# Recognizing a helix and its adjoining loop on an Acetobacter protein

A surface that mixes charged and nonpolar side chains poses a chemical problem: a binder must cover the nonpolar groups while compensating any polar groups that it takes out of water. The UPF0102 protein A0U92_04130 from Acetobacter presented such a surface, a helix and its adjoining loop, to an antibody Fv. All structures and binding effects described here were computed rather than measured.

Target sequence: MTRQPERGRTAWRNGVQAESIAEQALTTHGWQILLRRARTPLGEIDLVALKEGQLSFIEVKKRATYAHAAECLSARQRGRIMKAAEFLLAIHPEWAYDTIVFDVILVDETGIPRRIRNAFWQN

Starting Fv: VH: QITLKESGPTLVKPTQTLTLTCTFSGFSLDTFGMKVSWIRQPPGKALEWLALIFGMDTENNNPSLKSRLTVTKDTSKNQVVLTMTNMDPVDTATYYCARSTQGLIFDYWGQGTLVTVSS VL: DIQMTQSPSSLSTSVGDRVTITCRASQGIKHFLAWYQQKPGKAPKLLIYEASKLQSGVASRFSGSGSGTDFTFTISSLQPEDVATYFCQQILNLQITFGQGTKLEIK

Predicted structure:
């Protein structure tokens, strides 16, 4: 992932650029983007991506530093995201995968993304 | 070995509430993406899907019957419960529970229980 | 709201014959269709999913094809144990619908 110039600070504050940065990082690393801003009756999923049989439901977060990574999602927010993901699986039988993961992509104030893999299963 | 079994009354009078229990083994409804549905079949007629419940407790019901249906689960007992209000003779059918994982493909079914609604 | 229509409603044929059953959706469902077998007094059994994929443990004489709105289920050589009613099911959305069934008998 490459560092971006002053654009990253403005994008971090707005949040819209953070999702674009996360998406670009995923595609650069070989992920196929299946959905963006996927709305369901149970909530919205920022990104859904597939790579080598791994289906990822992704929440993008903007943070001042990586120090807040472990506390990015409340238990209630994780529950909402998982319900939305279950709904998406039910209406997308065409998705071929071996495993499911829930990832968080943190975008700091300089616009640099960091992926926290399997963030929901760390209990 | 995966099994499901329906239990409950076999005879119900019009206007009464039907409560059916699906008891299953060999899988957990707490597994992400796991779903259990209720499906009925009137004698000699097509299958009709009634409702489902997701592993994360979301209920999705057939819109034509939504006001009459409630589906709940008890994970400690491996049970899913269907409640259907205001029963009528047209609701006479064999009631099945079935599971699915991805999509709505029903790979395992209970044996079914015949519920007769008659005055 | 997707209606599934099967043809024929019943069929009587001989052991060893090729059996063909069709299912038509009222609107496009891509390849998201399943076929079930139901023997008298028994629950349905999944045979085919995603129009053409054979469920594990199902005999290879069963097959499916089609996409969009028109789907075909085939038994290449009918066996006595294949006496049953066969149903299609669309799986494109959360309002699940089944075909009315085709009753298969042996002459």

Residues are numbered sequentially along each chain, not by an antibody scheme.

In the starting model, VH Phe32 lay against target Met82, Ala85, Glu86, Leu89, Ile100 and Phe102. The backbones of VH Gly33, Gly55 and Met56 hydrogen-bonded to target Glu86. VH Phe54 and VL Leu94 covered more of the helix, while VH Gln102 and VL Phe32 met the loop.

## CDR-H3 and the target loop

For VH Gln102Phe, the predicted affinity showed a steep decline from that of the starting design. The glutamine had hydrogen-bonded to the backbone of target Pro93 and Trp95 and rested against Pro93 and Tyr97. The variant could not be placed reliably, but a phenyl ring cannot replace an amide's hydrogen bonds, which may explain the loss.

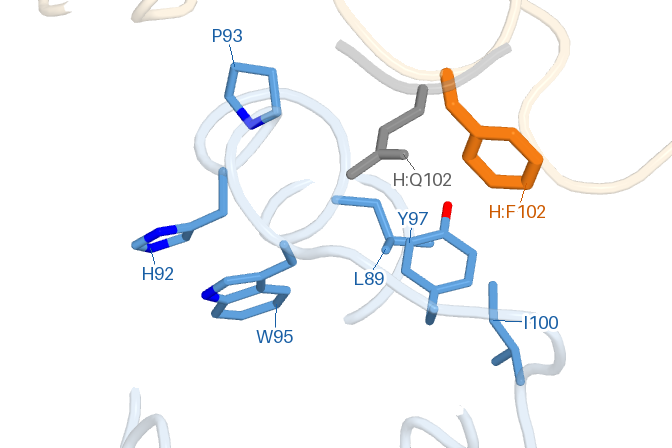
VH Gln102Phe is shown near target Pro93, Trp95 and Tyr97, with the old side chain gray, the new one orange and target residues blue. Dashes in these pictures mark polar contacts in a single prediction; a bond that most other predictions lack is treated as absent in the text.

The VH Gln102Ser/Gly103Arg variant was predicted to lose much of its affinity for the target, and its position in the complex was uncertain. Serine may have been too short to reach the glutamine's partners, and arginine may have crowded a spot where glycine only grazed target Leu89, Ala90 and Pro93. The two effects could not be separated.

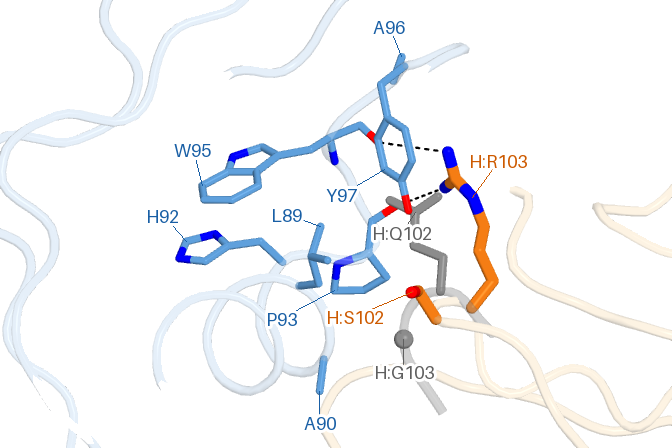
VH Gln102Ser/Gly103Arg is shown with target Leu89, Ala90, Pro93, Trp95 and Tyr97.

## CDR-L3 and the margins of the interface

With VL Leu94Phe, the modelled association seemed to deteriorate sharply. Leucine had nestled against target Phe87 and Ile91, and no dependable arrangement emerged for its replacement. Both side chains are hydrophobic, so the larger, rigid ring was the likely difficulty.

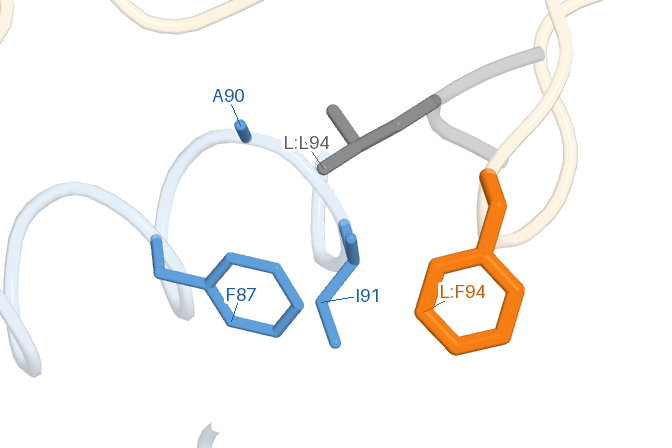
VL Leu94Phe is laid onto the earlier design's pose beside target Phe87, Ala90 and Ile91.

VH Ile105Asn appeared to impair predicted binding. The isoleucine had made no lasting contact with the target, and the variant's placement was uncertain, so contacts did not explain the decline. A nonpolar residue here may have helped to support CDR-H3.

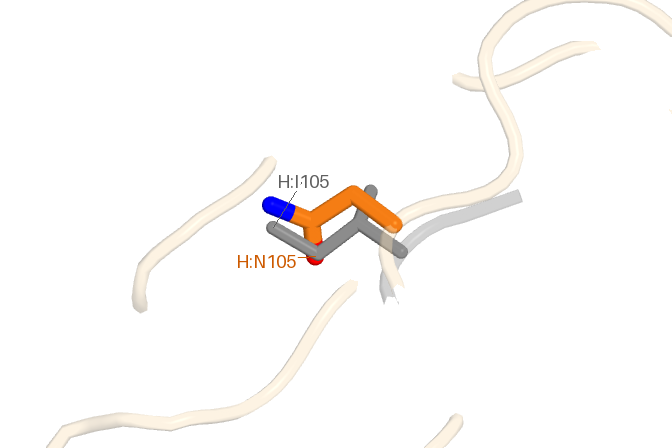
VH Ile105Asn is shown with no target residue close enough to draw.

Versus the running best, still the starting design, VH Asp57Gly was predicted to bind far better. Neither residue at this CDR-H2 position engaged the target steadily. Elsewhere, VH Gln102 gained a hydrogen bond to the backbone of target His92, and VH Gly103 formed a backbone-to-backbone bond with target Leu89, while VH Gly33 lost its bond to target Glu86. Glycine may have eased the CDR-H2 turn, or removed an unfavorable negative charge from a loop that held a glutamate. This design became the running best.

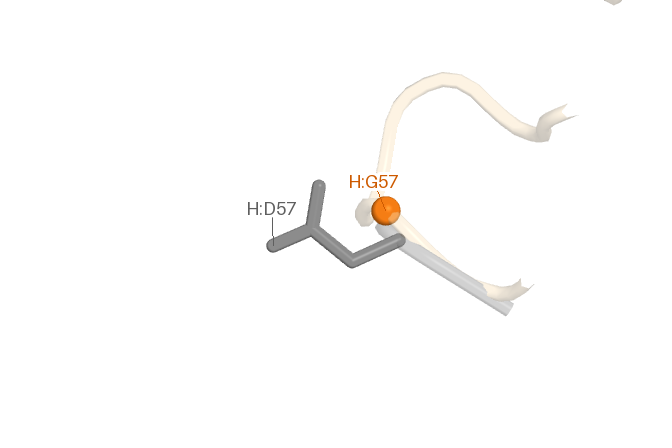
VH Asp57Gly is shown with no target residue within drawing distance.

For VL His31Tyr, the computed affinity showed no real departure from the running best. Tyrosine reached target Glu94, whereas histidine had lacked a steady partner. The added contact, perhaps too exposed to matter, brought no evident benefit, and histidine was retained.

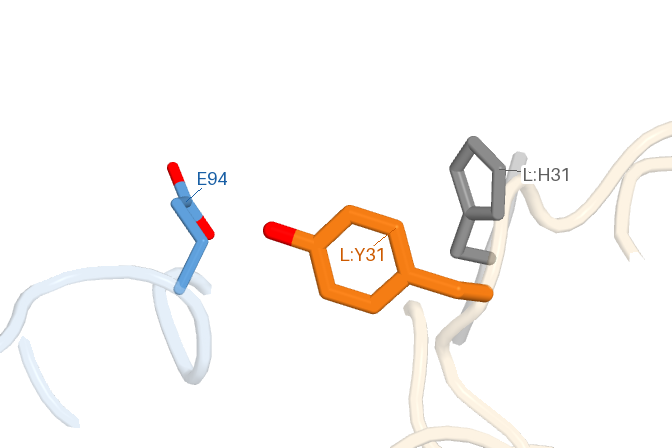
VL His31Tyr is shown beside target Glu94.

## CDR-H1 and CDR-H2 along the helix

The VH Gly33Asn variant was predicted to gain affinity for the target. Glycine had only brushed target Glu86 and Leu89; asparagine settled against Leu89, and its backbone restored the hydrogen bond to Glu86. VL Leu94 also gained contact with target Ala90. In exchange, VH Lys35 lost contact with target Ala90, VH Phe54 with target Phe87, and VH Gln102 lost its bond to target His92. The closer fit to the helix plausibly outweighed these losses, and the substitution was carried forward with VH Asp57Gly.

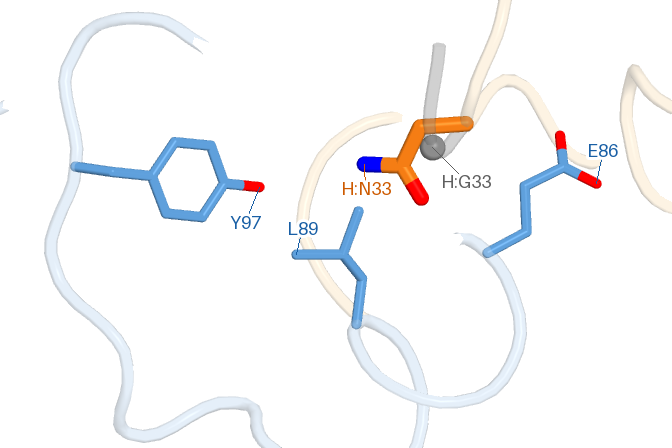
VH Gly33Asn is shown with target Glu86, Leu89 and Tyr97.

With VH Met56Asp, the computed association seemed to deteriorate severely. Methionine had stretched across target Met82, Lys83 and Glu86 while its backbone bonded to Glu86. The variant gave no trustworthy complex, but aspartate offers little nonpolar surface and would probably have put a negative charge near that glutamate.

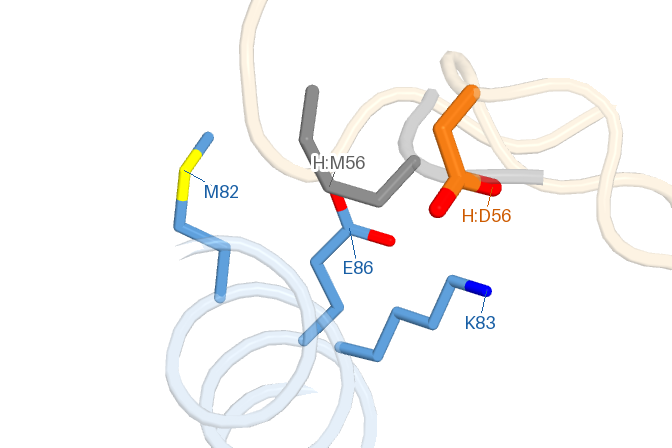
VH Met56Asp is shown against target Met82, Lys83 and Glu86.

VH Met56Glu appeared to impair predicted binding greatly as well, again leaving the geometry unresolved. A longer acidic side chain brought no rescue, suggesting that charge and lost hydrophobic contact mattered more than reach.

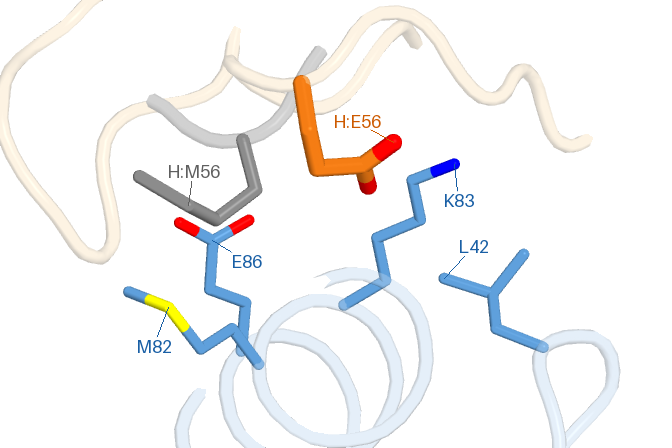
VH Met56Glu is shown with target Leu42, Met82, Lys83 and Glu86.

Versus the running best, VH Phe54His/Met56Trp was expected to bind far worse. Phenylalanine had covered target Glu86 and Ala90, next to the methionine's patch, and neither replacement could be located with confidence. Histidine may have been too polar or tryptophan too bulky, but this design isolated neither.

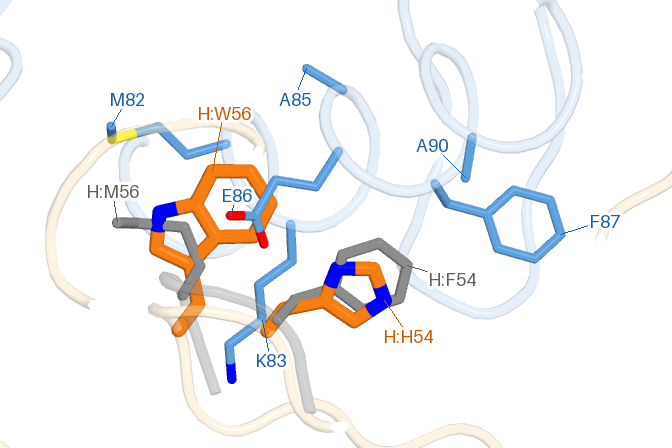
VH Phe54His/Met56Trp is laid onto the earlier design's pose near target Met82, Lys83, Glu86, Phe87 and Ala90.

## CDR-L3 at the end of the helix

For VL Leu94Ile, the predicted affinity stayed about level with the running best. Isoleucine touched target Phe87, Ala90 and Ile91 just as leucine had, so the patch apparently tolerated different branching in an aliphatic side chain of equal size. Leucine was kept.

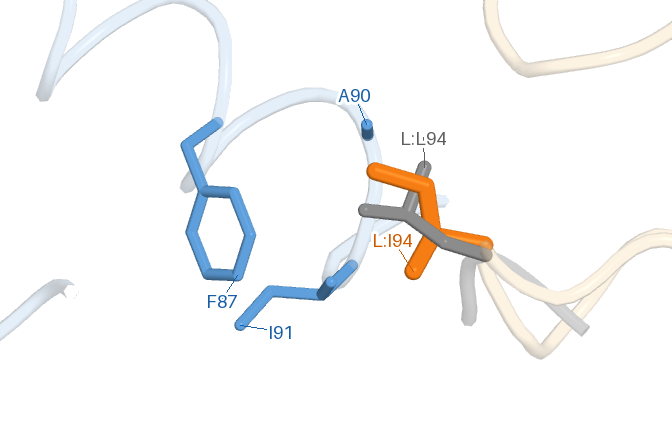
VL Leu94Ile is shown against target Phe87, Ala90 and Ile91.

The VL Leu94Trp variant was predicted to lose a great deal of affinity. Tryptophan still met target Phe87 and Ile91 but gave up leucine's contact with Ala90. Together with the phenylalanine result, this suggested that large, flat rings fitted this patch poorly.

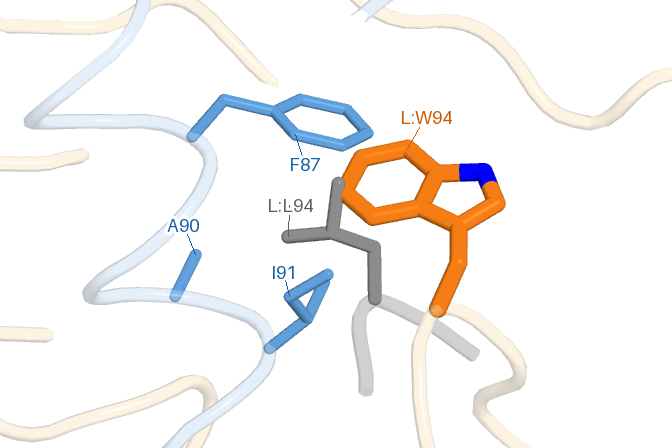
VL Leu94Trp is shown beside target Phe87, Ala90 and Ile91.

## The CDR-H2 turn and CDR-H3

With VH Gly55Ala/Thr101Gly, the modelled association seemed to improve. Alanine kept the backbone hydrogen bond to target Glu86, and VH position 101 had no persistent target contact before or after, so contacts did not account for the gain. A change in loop shape or flexibility was possible, but neither substitution could be credited alone. Both entered the running best.

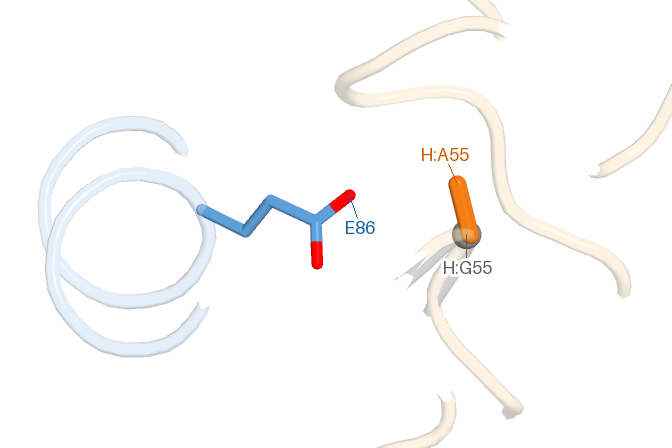
VH Gly55Ala is shown beside target Glu86.

VH Thr58Trp appeared to have essentially no effect on predicted binding. Threonine had leaned on target Leu42; tryptophan kept that contact, spread over target Lys83, Glu86 and Phe87, and hydrogen-bonded to Glu86. However, VH Ala55 lost its backbone bond to the same glutamate, which may have offset the additions. Threonine stayed.

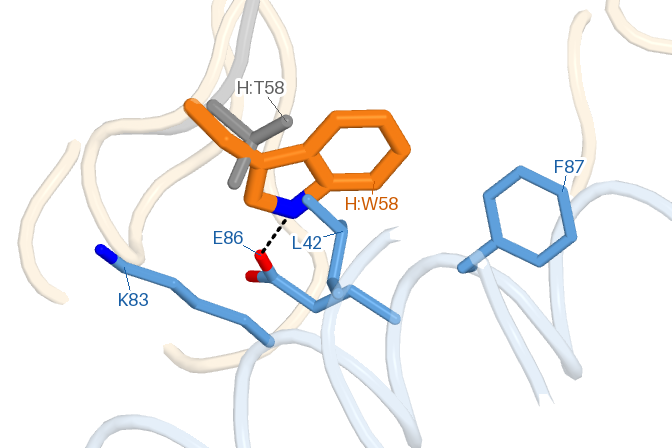
VH Thr58Trp is shown with target Leu42, Lys83, Glu86 and Phe87.

## The interface as a whole

The best design overall carried VH Gly33Asn/Gly55Ala/Asp57Gly/Thr101Gly and an unchanged VL. It was predicted to bind far better than the starting Fv, with a confidently modelled interface.

Final Fv: VH: QITLKESGPTLVKPTQTLTLTCTFSGFSLDTFNMKVSWIRQPPGKALEWLALIFAMGTENNNPSLKSRLTVTKDTSKNQVVLTMTNMDPVDTATYYCARSGQGLIFDYWGQGTLVTVSS VL: DIQMTQSPSSLSTSVGDRVTITCRASQGIKHFLAWYQQKPGKAPKLLIYEASKLQSGVASRFSGSGSGTDFTFTISSLQPEDVATYFCQQILNLQITFGQGTKLEIK

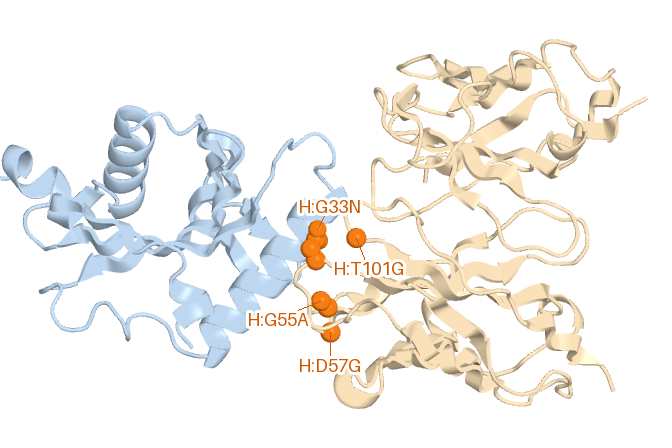
The final complex is shown with the target pale blue, the binder pale orange and the side chains that differ from the start as orange spheres.

The predictions favored a binder that offered backbone hydrogen bonds to target Glu86, from VH positions 33, 55 and 56, and surrounded them with largely nonpolar packing. Aromatic VH Phe32 and Phe54, flexible VH Met56 and a leucine or isoleucine at VL 94 covered the helix, with VH Asn33 against target Leu89. VH Thr58 and VL Phe32 met the flanking loops. Glycine was preferred to aspartate at VH 57, and VH Ala55 and Gly101 were favored as a pair. Glutamine remained the best-supported choice at VH 102, although it was not among the final model's main contacts.

The predictions argued against acidic residues at VH 56, aromatic rings at VL 94, phenylalanine at VH 102 and asparagine at VH 105, as well as the pairs VH Gln102Ser/Gly103Arg and VH Phe54His/Met56Trp. They favored a close chemical and steric match to the helix over larger side chains that simply touched more of the target.